# Mutational analysis of a minibinder against a RiboL-PSP-HEPN domain-containing protein

The target was a RiboL-PSP-HEPN domain-containing protein from Bacteroidota.

Target sequence: MNNQTAQILANECDDDLARIEKIIDVLTNTNPAVPFLTKYSIIKACGTLEQCFKIIISDFCTHNQNSQTKKFIDITFRESSINPNIDNIHKSLSRFDSTWNNTFKNLLRADPNIHRIKSSISSLNNARNQFAHGGNPGVTFNDVKDYFDDAKIIIDYIDQSVK

Starting binder: QLVKVKIVWVERSKDSDDYRPIDPVDFELTEEEFDLLKELFDEMHDNGGYDLVIDLDDDELEEEQ

Structure prediction before any mutation:
């Protein structure tokens, strides 16, 4: 990955998920804390995808730019709240450079697991939205791990596309 | 030995130190389970405004004699 900040954030999420997994193994899946740990993991995984997505684009756009340009990008994009679904990733890439979105489309279309990846990103975003409305999603902790593995593929395609 | 534990989501505002608890949950755990969860929560990385806070319930003070 070219963006080191995004790599660090993705690694931190992997570390947190690995620690949660170890605790769930000790507690067992029937422990009443497990749904709570699963909820945290959803927020962490989806939030990491969002931060990596925004940081890859904003770091590129602000590199070697004047402070006015950096401030504009930081306020309007880096600090914004964006659901990191595939449609919003397409829209954001296109708003900066249509060739970035074309590259991202081509990388995704060439992936033999495209349908699984799209399903994982959709499921991850839906799970976070259900928690925001006070619901309990029907996903397990192992589902969240699998969704984040696919989220890392999306992060890598964004990183390859922004040049 | 079971202890009563409260776990609280904390959503921090990016523009202030204000935060709001989300979905507080009360548990009964063994002391070993509490220690494991406390260690996990203390070592979790901050990710843009959500933290887990674990603390003993008020009733636990009556059980420590």
């Amino acid at each position: 990955m070219n963006n080191q900040t995004a790599q660090i954030l993705a690694n931190e999420c992997d570390d947190d998920l690995a620690r949660i997994e170890k605790i769930i193994d000790v507690l067992t899946n029937t422990n009443p804390a497990v749904p709570f740990l699963t909820k945290y993991s959803i927020i962490k995984a989806c939030g990491t995808l969002e931060q990596c997505f925004k940081i890859i684009i904003s770091d590129f756009c602000t590199h070697n730019q004047n402070s006015q340009t950096k401030k504009f990008i930081d306020i309007t994009f880096r600090e914004s709240s964006i659901n990191p679904n595939i449609d919003n990733i397409h829209k954001s890439l296109s708003r900066f450079d249509s060739t970035w979105n074309n590259t991202f489309k081509n990388l995704l279309r060439a992936d033999p697991n495209i349908h699984r990846i799209k399903s994982s990103i959709s499921s991850l975003n839906n799970a976070r939205n259900q928690f925001a409305h006070g619901g309990n999603p029907g996903v397990t902790f192992n589902d969240v791990k699998d969704y984040f593995d696919d989220a890392k593929i999306i992060i890598d395609y964004i990183d390859q596309s922004v040049k | 030995q079971l202890v009563k534990v409260k776990i609280v989501w904390v959503e921090r505002s990016k523009d202030s130190d204000d935060y709001r608890p989300i979905d507080p949950v009360d548990f009964e755990l063994t002391e070993e389970e509490f220690d494991l969860l406390k260690e996990l929560f203390d070592e979790m990385h901050d990710n843009g405004g959500y933290d887990l806070v674990i603390d003993l319930d008020d009733d636990e003070l009556e059980e420590e004699q």

All structures and effects on binding were predicted computationally, not measured.

## 1. L40M

L40M left predicted binding essentially unchanged, and the starting design remained the reference. In the binder's first helix, leucine had rested against target R19, I20 and I23. Methionine kept these partners and also reached target L37, but the extra nonpolar contact brought no evident benefit.

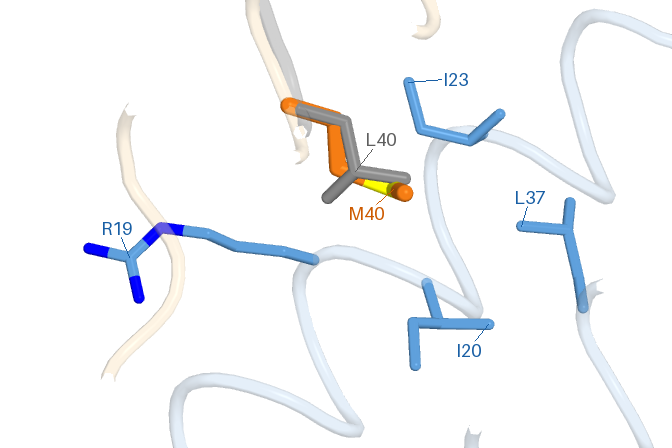
L40M beside target R19, I20, I23 and L37, with the old side chain gray, the new one orange and target residues blue. Here and below, any dashes link polar atoms that lie close in one sampled model; only those that persist from model to model count as bonds in the text.

## 2. F27I/L52M

With F27I/L52M, the binder was about as likely to bind, by the model, and neither mutation was kept. On the binder's second strand, isoleucine retained phenylalanine's contact with target A33 but lost P32. On the third, methionine covered target F36 and Y40 as leucine had, suggesting some latitude in hydrophobic shape.

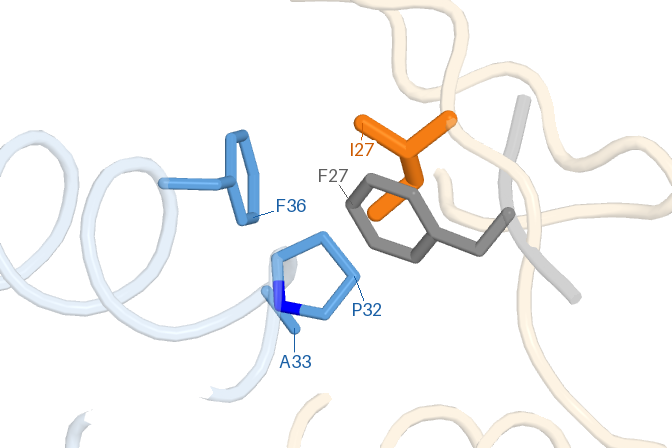
F27I with target P32, A33 and F36.

## 3. F27Q

F27Q had no appreciable effect on predicted stability and was set aside. The binder adopted a different pose, with glutamine against target L27 instead of P32 and A33. The aromatic ring seemed dispensable in this background, although the rearrangement complicated the comparison.

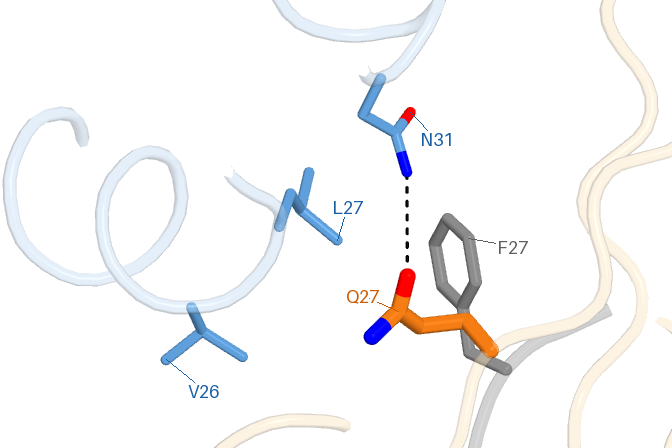
F27Q with target V26, L27 and N31, the old binder superimposed on the new pose.

## 4. L40E

L40E was predicted to stabilize the complex and became the reference. Glutamate gave up leucine's contact with target I20, but lay against K22 and I23 and formed a salt bridge with R19. Since methionine had made no difference here, the gain probably came from placing a negative charge beside the target's basic side chains.

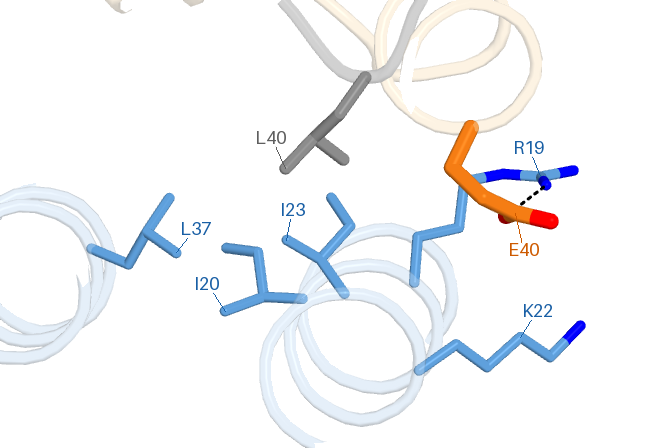
L40E among target R19, I20, K22, I23 and L37.

## 5. L29I

L29I made the binder far more likely to bind, by the model, and was carried forward with L40E. Both side chains only grazed target L27 from the second strand, so local contacts did not explain the gain. Elsewhere, binder loop residue I22 came to rest on target K39, Y40 and I43. The β-branched isoleucine may have subtly adjusted the sheet and thereby positioned this loop.

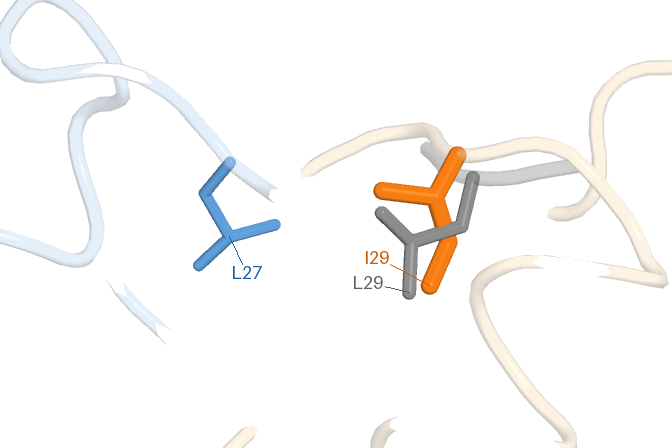
L29I near target L27.

## 6. E43N

A large destabilization was predicted for E43N, which was discarded. Glutamate in the binder's first helix had lain along target R19, whereas the shorter, neutral asparagine scarcely reached it. The pose shifted, and binder I22 left target F36, K39 and Y40. Lost reach, lost charge or both could have contributed.

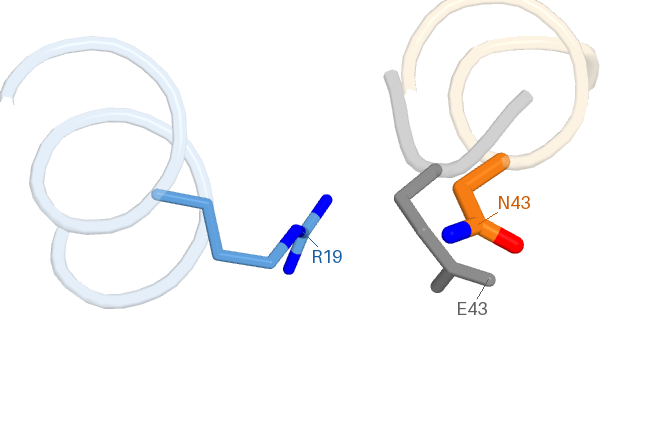
E43N near target R19, the old binder superimposed on the new pose.

## 7. W9M/L36A

The W9M/L36A variant was less likely to bind, by the model, and the reference stood. Methionine on the first strand preserved tryptophan's contacts with target Y40 and I43 and added F36. Alanine in the first helix lost leucine's marginal contact with target V26. Binder I22 also left target Y40 and I43, and binder E40 lost a salt bridge to target K22. Neither mutation could be blamed individually.

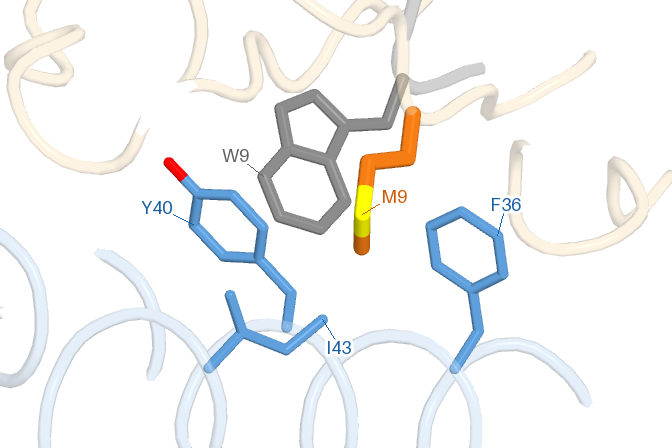
W9M with target F36, Y40 and I43.

## 8. W9M/E43Q

W9M/E43Q was predicted to stabilize the complex, and both mutations entered the reference. Methionine again took over tryptophan's contacts with target Y40 and I43. Glutamine stayed alongside target R19 and added a hydrogen bond to it, while binder N47 gained one to the backbone of target Y40. Glutamine matches glutamate in length, so the contrast with asparagine suggested that reach mattered more than charge at binder position 43. However, neither mutation was tested alone.

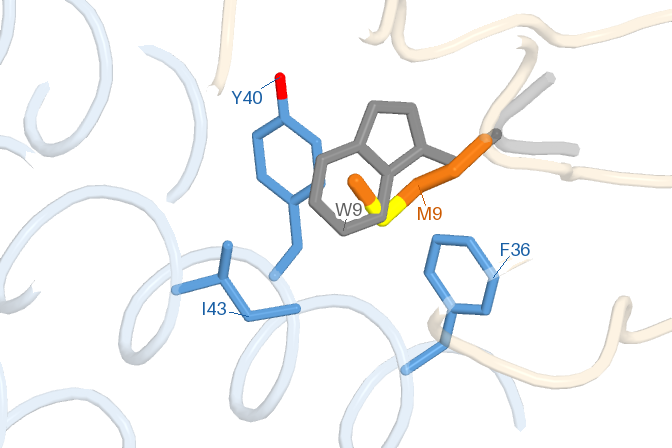
W9M against target F36, Y40 and I43.

## 9. V8F/H45R

By the model, V8F/H45R lowered the likelihood of binding, and it was not retained. Phenylalanine on the first strand, like valine, only brushed target F36. Histidine, in the loop after the first helix, had touched target E12 and hydrogen-bonded to D16, but arginine found no stable partner despite its complementary charge. Binder I22 also lost contacts. Removal of the histidine was a plausible cause, though not an isolated one.

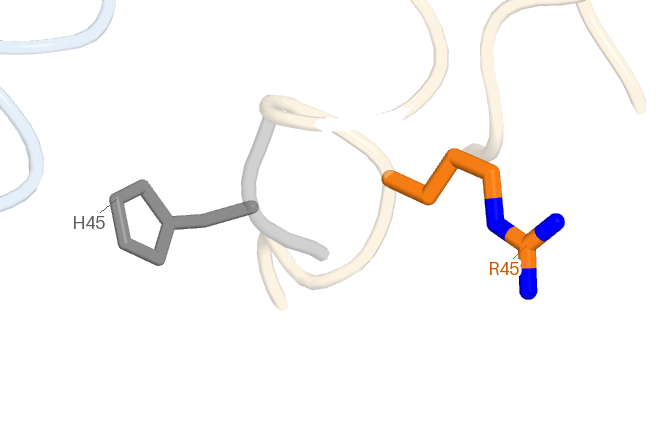
H45R, the old binder superimposed on the new pose, with no target residue close enough to be drawn.

## 10. D46P

D46P was predicted to destabilize the complex and was dropped. The backbone hydrogen bond from this binder loop position to target K44 survived, but binder I22 separated from target F36, K39 and Y40. Proline may have restricted the loop unfavorably, although the local contacts offered no clear explanation.

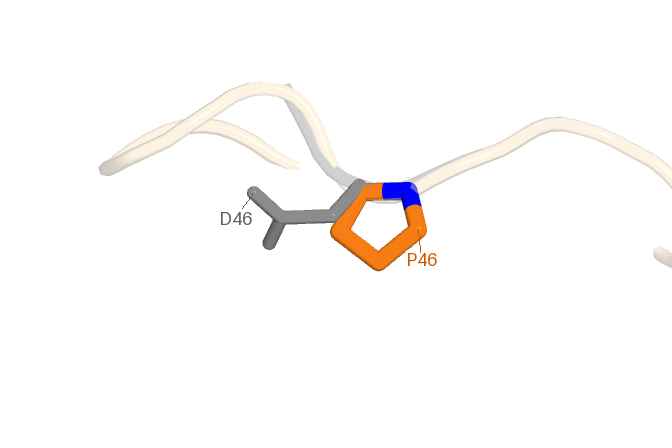
D46P, with no target residue close enough to be drawn.

## 11. E33Q

E33Q left the binder much less likely to bind, by the model, so glutamate was kept. Both residues leaned on target V26 from the first helix, yet binder I22 again lost target F36, K39 and Y40. The charge may have helped to hold the binder's fold or orientation, but no direct contact accounted for so large an effect.

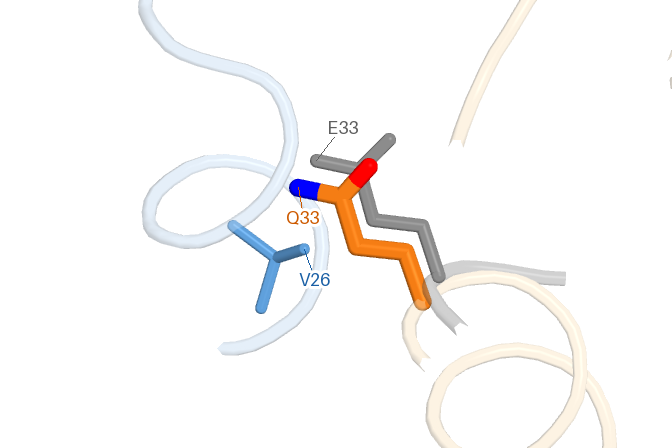
E33Q beside target V26.

## 12. N47I

The model predicted a less stable complex for N47I, and the reference was unchanged. Asparagine in the binder loop had hydrogen-bonded to the backbone of target Y40 while touching Y40, I43 and K44. Isoleucine, which has no polar side-chain group, retained only K44, and binder M44 also lost target Y40. The amide probably helped to seat this loop.

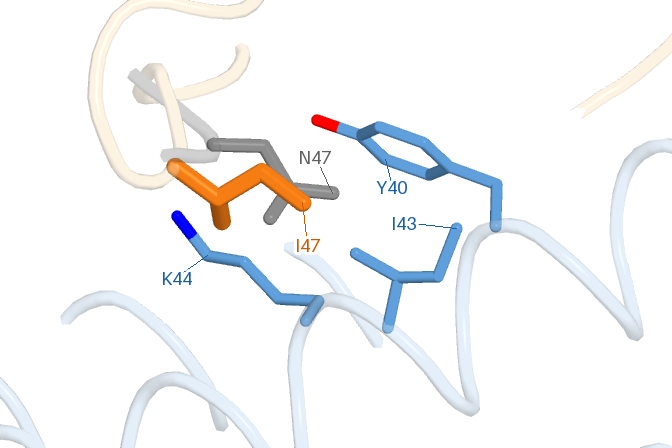
N47I with target Y40, I43 and K44.

## 13. I7L

I7L made binding less likely, by the model, and was rejected. On the first strand, isoleucine had contacted target A33 and F36, whereas leucine met F36 and L37. Binder D46 and N47 lost their hydrogen bonds to target K44 and Y40, respectively, although others formed. As the two residues are isomers, branching presumably mattered more than size.

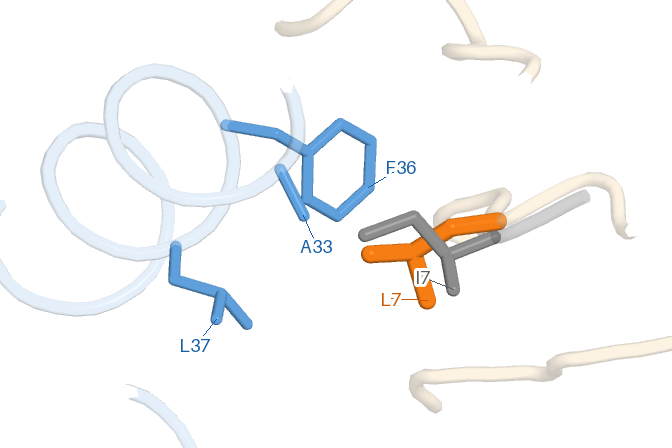
I7L with target A33, F36 and L37.

## 14. L36V/L37W

L36V/L37W was predicted to destabilize the complex severely and was not adopted. In the first helix, valine gained a contact with target V26. Binder L37 had fitted against target I23, V26 and L27, and tryptophan exchanged V26 for target A33 and L37. Binder I22 lost contacts too. The bulky ring may have displaced the binder, or valine may have suited the helix poorly.

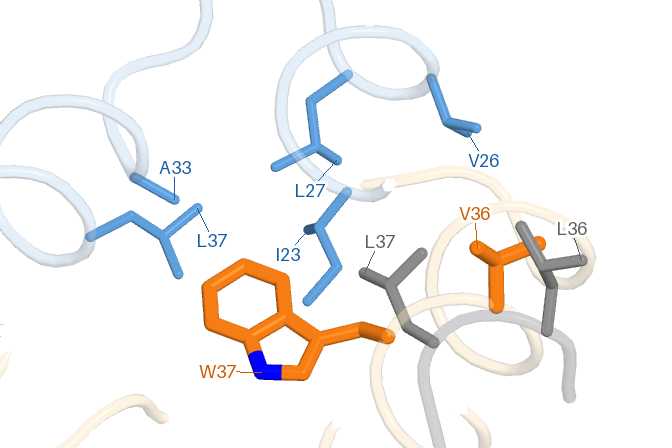
L36V/L37W with target I23, V26, L27, A33 and L37.

## 15. L37V/G48N

With L37V/G48N the binder was less likely to bind, by the model, and both mutations were discarded. Valine kept leucine's partners, target I23, V26 and L27. Glycine in the binder loop had made no lasting contact, while asparagine touched target G47 and hydrogen-bonded to the backbone of target I43. These additions may have been outweighed by binder I22 leaving target F36, K39 and Y40.

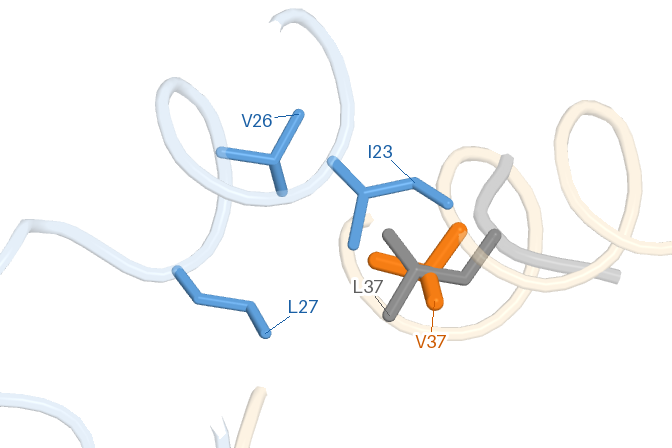
L37V against target I23, V26 and L27.

## 16. D26E/F27T

D26E/F27T was predicted to destabilize the complex greatly, leaving the reference in place. On the second strand, glutamate skimmed target P32 as aspartate had. Threonine traded phenylalanine's packing against target L27, N31 and A33 for a hydrogen bond to N31, and binder I22 lost target K39, Y40 and I43. The ring may have mattered more here than in the starting design, where isoleucine and glutamine were tolerated, but D26E could also have contributed.

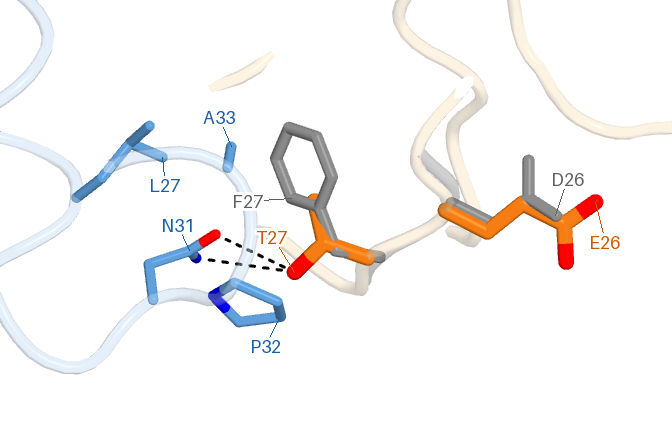
D26E/F27T with target L27, N31, P32 and A33.

## Requirements of the target

The best design carried W9M/L29I/L40E/E43Q. By the model, it was far more likely to bind than the starting design, and its interface was predicted with confidence.

Final binder: QLVKVKIVMVERSKDSDDYRPIDPVDFEITEEEFDLLKEEFDQMHDNGGYDLVIDLDDDELEEEQ

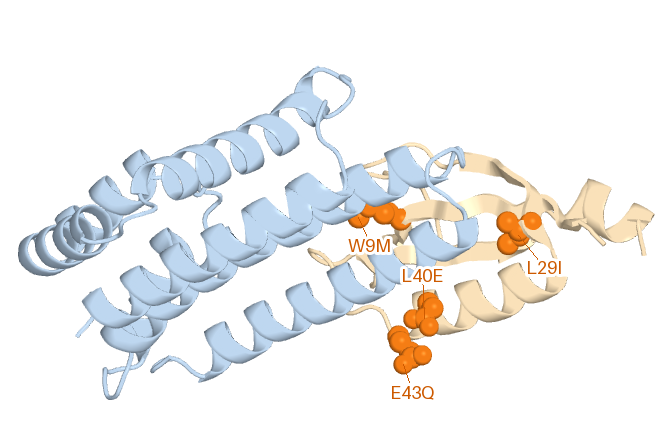
The final complex, with the target pale blue, the binder pale orange and side chains that differ from the start as orange spheres.

The predictions favored hydrophobic cover for target A33, F36, Y40 and I43, supplied by binder I7, M9, I22, V25, F27 and L52. Binder I29 seemed to support this indirectly, and loss of I22 contacts accompanied most unfavorable variants. Target I23, V26 and L27 were covered by binder L37, with F41 also on I23, while binder M44 met target I20 and Y40.

Around this core, the predictions favored specific polar side chains: an acid at binder position 40 and a long hydrogen-bonding residue at 43, both facing target R19. They also favored keeping binder H45 for target D16, N47 for the backbone of target Y40, and the acidic E33.

In the binder, they argued against shortening residue 43, neutralizing 33, placing proline at 46, making 47 hydrophobic or altering the branching at 7. Less certainly, since the mutations were paired, they disfavored arginine at 45, threonine at 27 and resizing the leucines at 36 and 37.